Designing a minibinder against Moraxella atlantae phosphoserine phosphatase

The target is phosphoserine phosphatase from Moraxella atlantae: MKKMAFIDMEGVLIPEIWPYLADCLGLEALKVTTRDIPDYQALMKTRIDCLKNNQIDFQTVRNFVDKLHPLMNANKFVQSLKDKNYEVNIVSDSFYQLLGGFFIELNIIPSSAYCHHLVIDAEGFISSVEYTRTQGKHETVNALLNRSVHSIAVGDAFNDFSMLQAVSEGFLFSPSDTVKKLAPDTIQVVHQYNDILLALN

The starting minibinder is: SLEDEYEEAKSFFESIDFGGDYKDDAKKFYKMYYDVYNKIIAALNSENATEENAKLLKKLFELFPAFQEELAQ

Modelled complex:
Amino acid sequence: MKKMAFIDMEGVLIPEIWPYLADCLGLEALKVTTRDIPDYQALMKTRIDCLKNNQIDFQTVRNFVDKLHPLMNANKFVQSLKDKNYEVNIVSDSFYQLLGGFFIELNIIPSSAYCHHLVIDAEGFISSVEYTRTQGKHETVNALLNRSVHSIAVGDAFNDFSMLQAVSEGFLFSPSDTVKKLAPDTIQVVHQYNDILLALN
Amino acid sequence: SLEDEYEEAKSFFESIDFGGDYKDDAKKFYKMYYDVYNKIIAALNSENATEENAKLLKKLFELFPAFQEELAQ
């Protein structure tokens, strides 16, 4: 009988990619978040349009992202979960085309990651997103859960709430004040990986 | 051609020493794999959709499990 962990990438194991890209490219429009545009599909359309209008192709985006590394102690956190016999699964609204280096650095097999795909046009620009979920991260979690399995989830943002509520113990990692204020009472707010590890057997 | 890029990615994968310091090579293969993937999907979404490109996508998908098996070691 297996214990399962469902872990977000951005804001939990790695930096947030879009604010970083905004700084690298000098494009303030890329700093928009779900606080500004709550509809994730609309947010991504805004980001894609911004890149295209400024002639920033996918290779340029990936080259900047490849310079990022996991957050301090993220590798140790993933290993600690494995040492406690948790199967580690990534559930992210980011993209396979951008996350590969992080999977390898974190010793996460890509088949244990559940992300979206970027669609790249013939000119090399990001043109759209192929979404793998229609309702939220809970779809992925519910498809993988066995009812006899103890499960945890870790996220940091509004789009993680459905996942955090679908598991045995949901952890909200270093949330913004706005996210923290709106978090369901059943979700445990934490500020460092060790807080999560100490809550587990 | 896309077939040539596939063969280049496959040959590169086969050259990786997973017993050594493999992570930089693994990251390079991951990028090569998705470069081919992205181009095939672009072709399949365009007026250049062909049975040959669909078959190439299937070949590409068959390559990735071997890579993941090595990473699991």

Every structure and every effect on binding here comes from a computer prediction, and none has been measured.

1. Problem: Binder Asn38, on helix 2, hydrogen-bonds to target Gln97 and touches Ile120. What would you expect from N38F? Solution: Expect stronger binding, probably, making this the best design so far. Phe38 gives up the hydrogen bond but reaches target Phe58 as well as Gln97 and Ile120. The added nonpolar contact may outweigh two losses nearby: binder Tyr34 leaves target Tyr96, and binder Tyr37 leaves target His117.

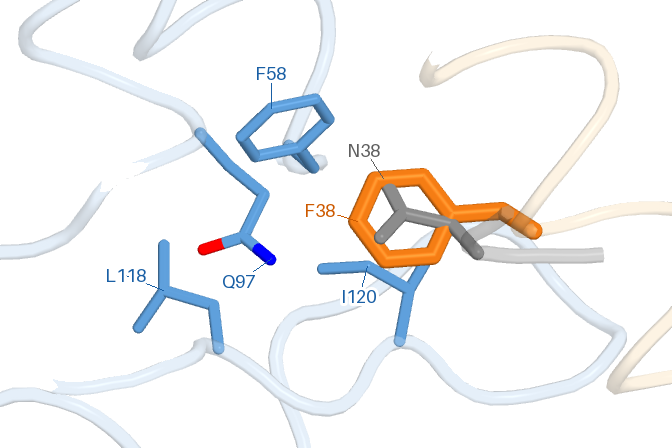
N38F, with the old side chain in gray, the new one in orange, and target Phe58, Gln97, Leu118 and Ile120 in blue. Each close-up shows one of several predicted models, with close polar atoms joined by dashes; the text follows the consensus of the predictions, so the two can differ.

2. Problem: Binder Lys31 forms a salt bridge with target Asp66 and contacts Arg62. Binder Phe38 sits against target Phe58, while Phe64 and Ala72 on binder helix 3 touch target Pro110 and Ile109, respectively. Do K31M, F38K, F64L and A72G together weaken or strengthen the association? Solution: They weaken it greatly in the prediction, leaving no reliable placement for the binder. Losing a charge pair and putting lysine beside nonpolar residues are both plausible causes.

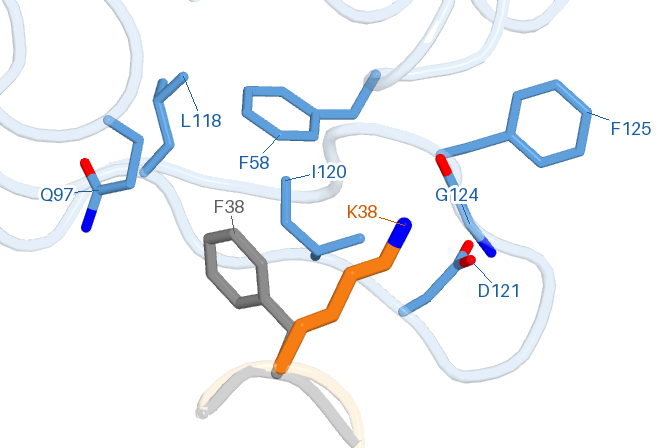
F38K overlaid on the earlier design's pose, near target Phe58, Gln97 and Ile120.

3. Problem: Binder Ala42 grazes target Ala122. Binder Gln68 lies against target Ile109, Pro110 and Ser111, hydrogen-bonding to the serine's backbone. Would A42L with Q68N lose grip on the target? Solution: Yes, the modelled grip loosens. Leu42 meets target Asp121 and Ala122, and Asn68 adds a hydrogen bond to target Ser111 but leaves Pro110, which binder Leu71 now touches. The backbone of binder Lys31 loses its bond to target Arg62. These mixed shifts do not clearly explain the decline.

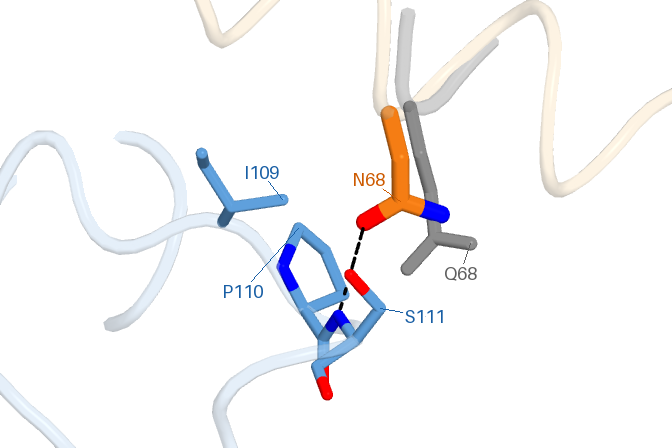
Q68N beside target Ile109, Pro110 and Ser111.

4. Problem: Binder Lys27 rests on target Gly101 and Ile104 and pairs with Glu105, while binder Lys31 pairs with target Asp66. What would you expect from K27Q with K31E? Solution: Expect much weaker binding, with no trustworthy bound arrangement. The changes remove both positive partners of these acidic residues, and Glu31 probably repels target Asp66 as well.

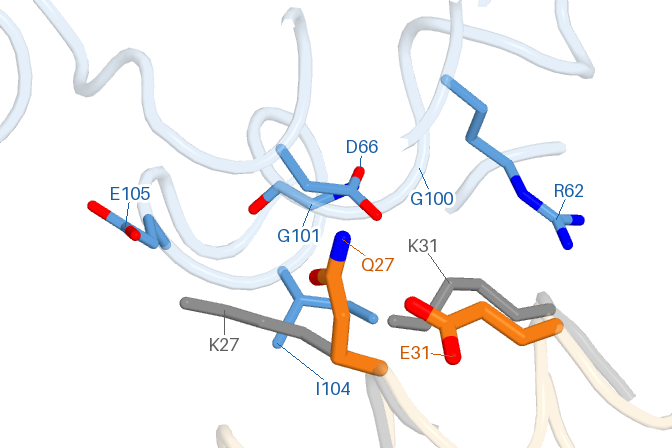
K27Q and K31E overlaid on the earlier pose, near target Arg62, Asp66, Ile104 and Glu105.

5. Problem: Binder Lys23 hydrogen-bonds to target Asn107 and the Ile104 backbone. Binder Lys31 and Asp35 pair with target Asp66 and Arg62, and binder Gln68 bonds to target Ser111. Does combining K23A, K31H, D35Q and Q68F weaken or strengthen the association? Solution: It is predicted to weaken it sharply, and the binder's position becomes uncertain. Stripping out so many polar links is the likely cost, though no single change can be blamed.

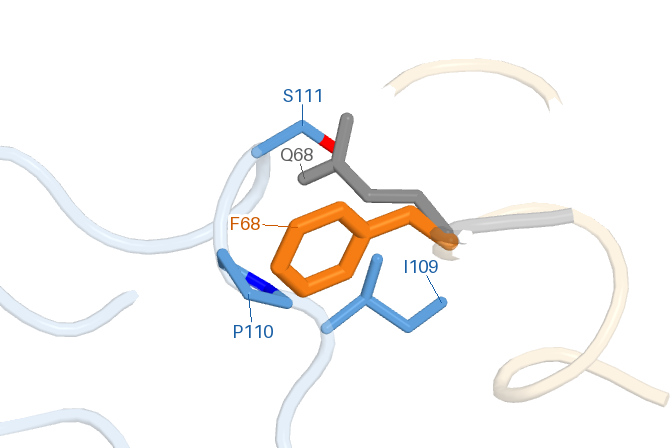
Q68F overlaid on the earlier pose, beside target Ile109, Pro110 and Ser111.

6. Problem: Binder Ala26 touches target Ile104, which binder Phe67 only brushes. Binder Tyr30 lies on target Tyr96, Gly100 and Phe103 and hydrogen-bonds to the Tyr96 backbone, while binder Tyr34 meets target Gln97. Would a variant with A26E, Y30F, Y34Q and F67M lose grip? Solution: Yes, its computed grip is far looser, and no convincing complex emerges. Plausibly, a charge suits target Ile104 poorly, and the binder misses the hydroxyl of Tyr30 and the ring of Tyr34.

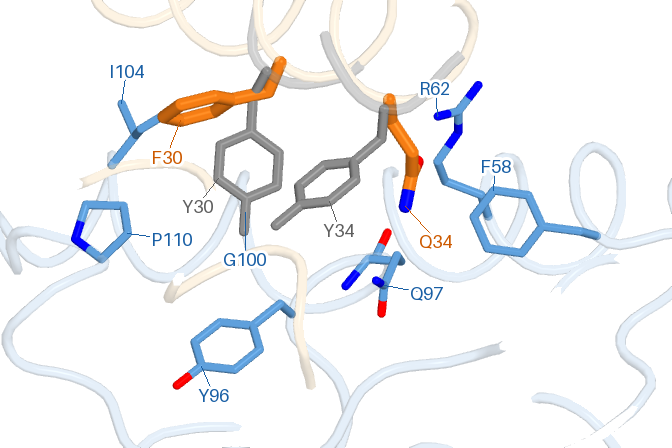
Y30F and Y34Q overlaid on the earlier pose, near target Tyr96, Gln97 and Gly100.

7. Problem: Binder Lys31 still pairs with target Asp66, and binder Phe38 touches target Phe58, Gln97 and Ile120. What should K31E with F38H do? Solution: Expect far weaker binding, with no dependable docking. Histidine is more polar than phenylalanine and may fit less well. Suspicion also falls on the charge reversal, since every variant lacking Lys31 has fared badly, although always with other changes present.

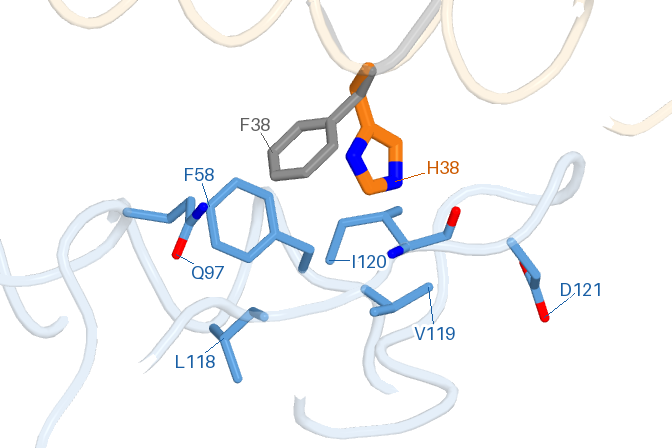
F38H overlaid on the earlier pose, near target Phe58, Gln97 and Ile120.

8. Problem: Binder Glu5, on helix 1, and Glu47, in a loop, make no lasting target contact. Binder Phe38 sits by target Phe58 and Ile120, and binder Gln68 spans target Ile109 to Ser111. Do E5M, F38N, E47P and Q68N weaken or strengthen the association? Solution: They strengthen the predicted association, and all four pass into the best design so far, undoing round 1. Asn38 regains its bond to target Gln97, and Asn68 keeps the bond to the target's Ser111 backbone. Binder Tyr34, Tyr37 and Leu71 recover contact with target Tyr96, His117 and Pro110, respectively. That packing may help, as may a loop stiffened by proline, but the credit cannot be divided.

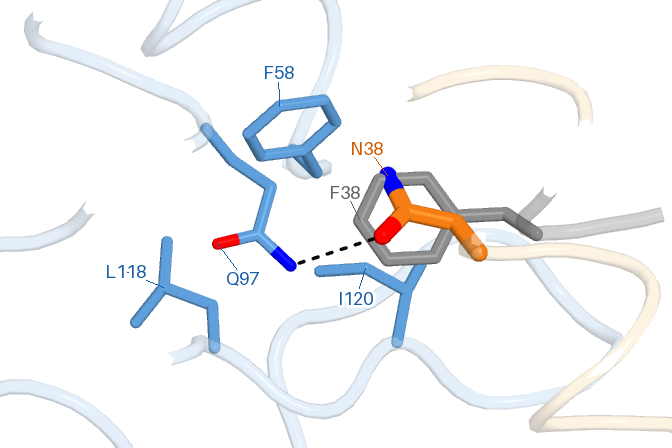
F38N among target Phe58, Gln97, Leu118 and Ile120.

9. Problem: Binder Asp35 forms a salt bridge with target Arg62. Binder Phe64 and Leu71 touch target Pro110, and binder Ala72 touches target Ile109. Would D35A, F64W, L71I and A72G cost the binder its grip? Solution: Yes, the predicted grip loosens greatly, and where the binder sits is unclear. Alanine cannot keep the salt bridge, reshaped side chains may fit the target loop poorly, and glycine may fray the end of helix 3.

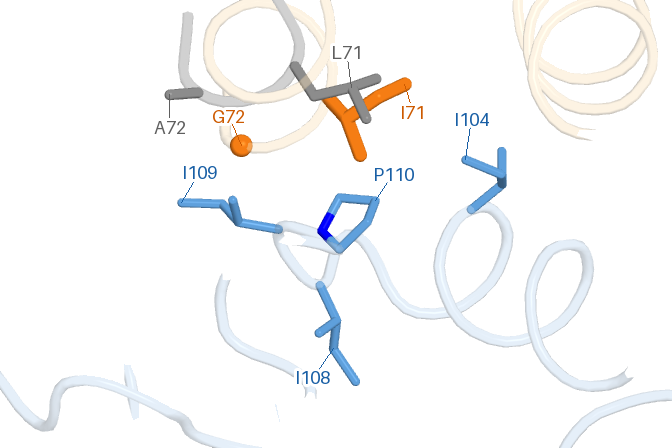
L71I and A72G near target Ile104, Ile109 and Pro110.

10. Problem: Neither binder Glu8, on helix 1, nor Lys59, on helix 3, consistently touches the target. What would you expect from E8D with K59R? Solution: Expect roughly unchanged binding, so neither is kept. Both replacements preserve their charge and stay out of the interface, which probably explains the indifference.

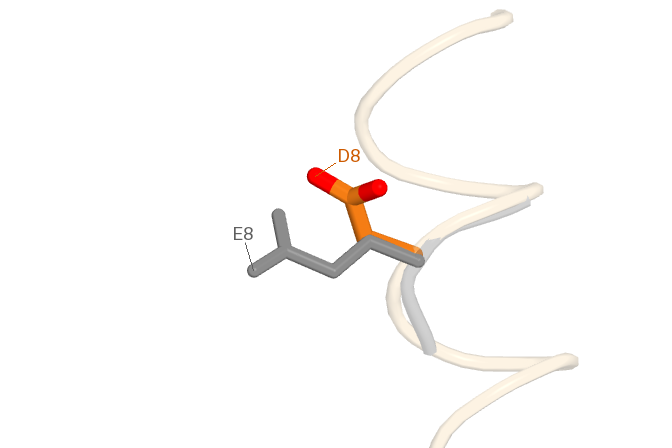
E8D, with no target residue close enough to draw.

11. Problem: Binder Tyr22 skims target Asn107, and binder Lys23 bonds to that residue and the Ile104 backbone. Binder Tyr37 leans on target His117, while binder Phe67 brushes target Ile104 and Pro110. Do Y22V, K23Y, Y37N and F67Y weaken or strengthen the association? Solution: They weaken it severely in the model, which cannot place the binder with confidence. Losing the lysine's hydrogen bonds and the Tyr37 ring could loosen helix 2 at widely separated points.

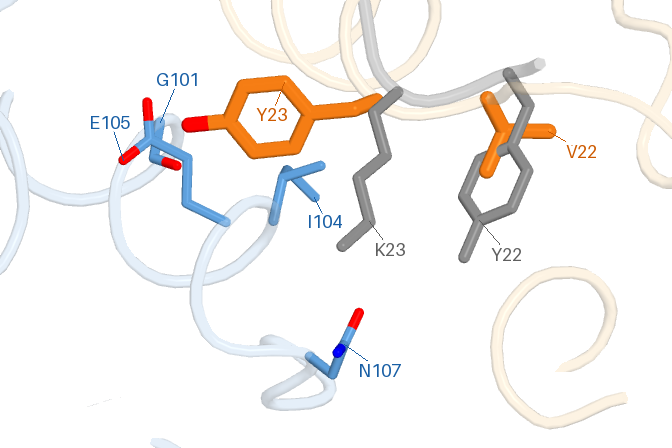
K23Y and Y22V overlaid on the earlier pose, near target Ile104, Glu105 and Asn107.

12. Problem: Binder Ala9, Ser11 and Glu62 have no regular target partner, whereas Asn68 touches target Ile109 and bonds to the Ser111 backbone. Would A9L, S11E, E62K and N68V loosen the grip? Solution: Yes, a looser grip is predicted. Val68 touches only target Ser111, and its side chain cannot hydrogen-bond. Binder Ala72 also leaves target Ile109, and binder Lys23 loses its bond to target Ile104. N68V is the likeliest cause, though it is not tested alone.

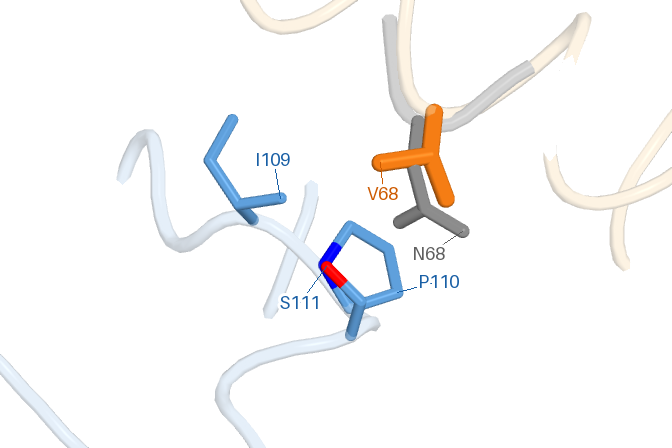
N68V beside target Ile109, Pro110 and Ser111.

13. Problem: The binder's restored Asn38 bonds to target Gln97 and touches Ile120. What would you expect from N38W alone? Solution: Expect weaker binding, likely. Trp38 touches target Ile120 and Gly124 but loses Gln97, and binder Tyr37 slips off target His117. Unlike phenylalanine in round 1, the larger ring gains no contact with target Phe58, so it seems to give up the hydrogen bond for too little in return.

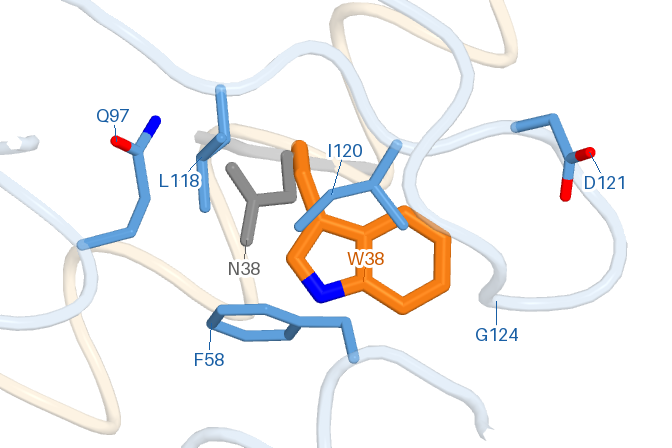
N38W near target Phe58, Gln97, Ile120 and Gly124.

14. Problem: Binder Glu8 has no stable contact with the target. Does E8D by itself weaken or strengthen the association? Solution: It does neither to any clear degree in the prediction, and Glu8 stays. Asp8 also finds no target partner, consistent with round 10.

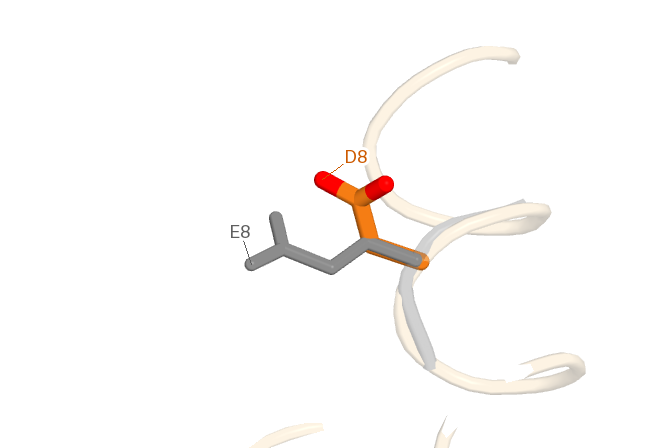
E8D, with no target residue within drawing range.

15. Problem: Binder Gly19, in a loop, and Lys58, on helix 3, make no persistent target contact. Would G19D with K58E lose grip on the target? Solution: No, the predicted grip tightens, and both join the best design so far. Neither new residue holds a target contact, so contacts do not explain the gain. A less flexible loop or a more negative overall charge might contribute.

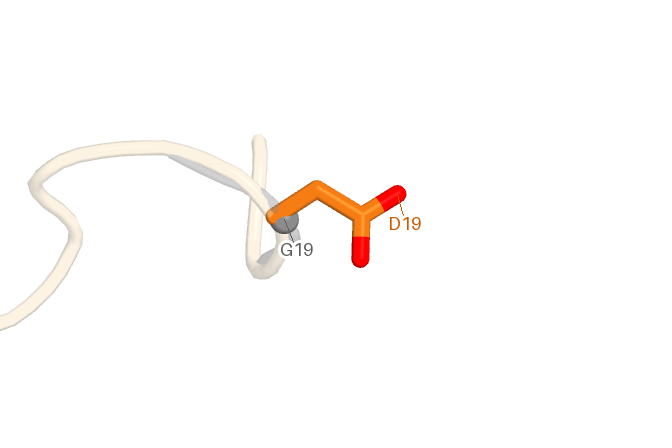
G19D, with no target residue near enough to show.

16. Problem: Binder Tyr22 lightly touches target Asn107. Binder Tyr30 nestles among target Tyr96, Gly100, Phe103 and Pro110, bonding to the Tyr96 backbone. What would you expect from Y22W with Y30H? Solution: Expect much weaker binding, with no reliable picture of the complex. The shorter histidine probably cannot reproduce tyrosine's reach and packing, though the bulk of Trp22 may also matter.

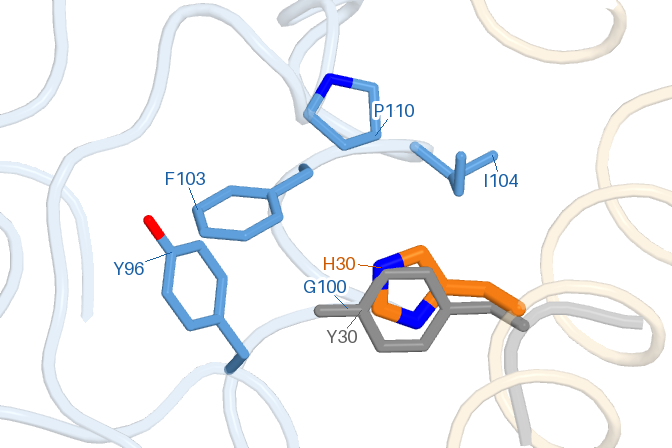
Y30H among target Tyr96, Gly100, Phe103, Ile104 and Pro110.

The best design overall comes from round 15 and carries E5M, G19D, E47P, K58E and Q68N. Its interface is confidently modelled, and it is predicted to bind far better than the starting design.

Its sequence is: SLEDMYEEAKSFFESIDFDGDYKDDAKKFYKMYYDVYNKIIAALNSPNATEENAKLLEKLFELFPAFNEELAQ

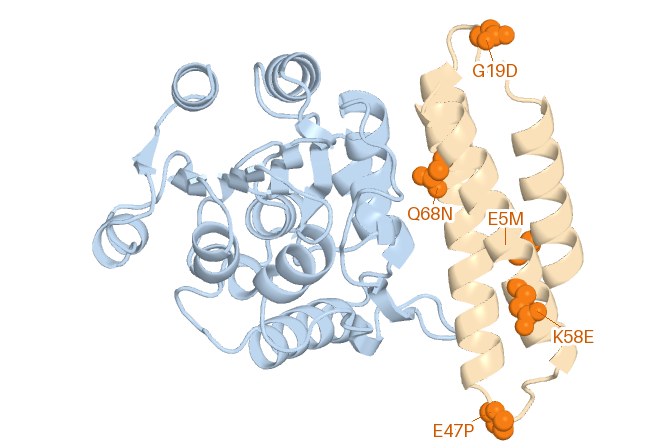
The final complex, with the target in pale blue, the binder in pale orange and the side chains that differ from the start as orange spheres.

So what does this target want? The predictions favor a binder whose helix 2 matches the target's charges: Lys27 for target Glu105, Lys31 for target Asp66 and Asp35 for target Arg62. On the same helix, a small Ala26 and a hydrogen-bonding Lys23 meet target Ile104. Tyrosines supply rings and hydroxyls, with Tyr30 bonding to the target's Tyr96 backbone, Tyr34 covering target Tyr96 and Gln97, and Tyr37 touching target His117 and, in the final model, bonding to Glu130. Most of these positions are changed only in groups, so their individual importance is inferred.

At binder position 38, the models favor a side chain that keeps contact with both target Gln97 and Ile120, as asparagine and phenylalanine do and tryptophan does not. On helix 3, they favor nonpolar Phe64, Leu71 and Ala72 against target Ile109 and Pro110, plus an amide at position 68 to bond with the target's Ser111 backbone. Changes outside the interface can also improve predicted binding. The predictions argue against removing or reversing the paired charges, replacing Tyr30, or stripping away several interface contacts at once.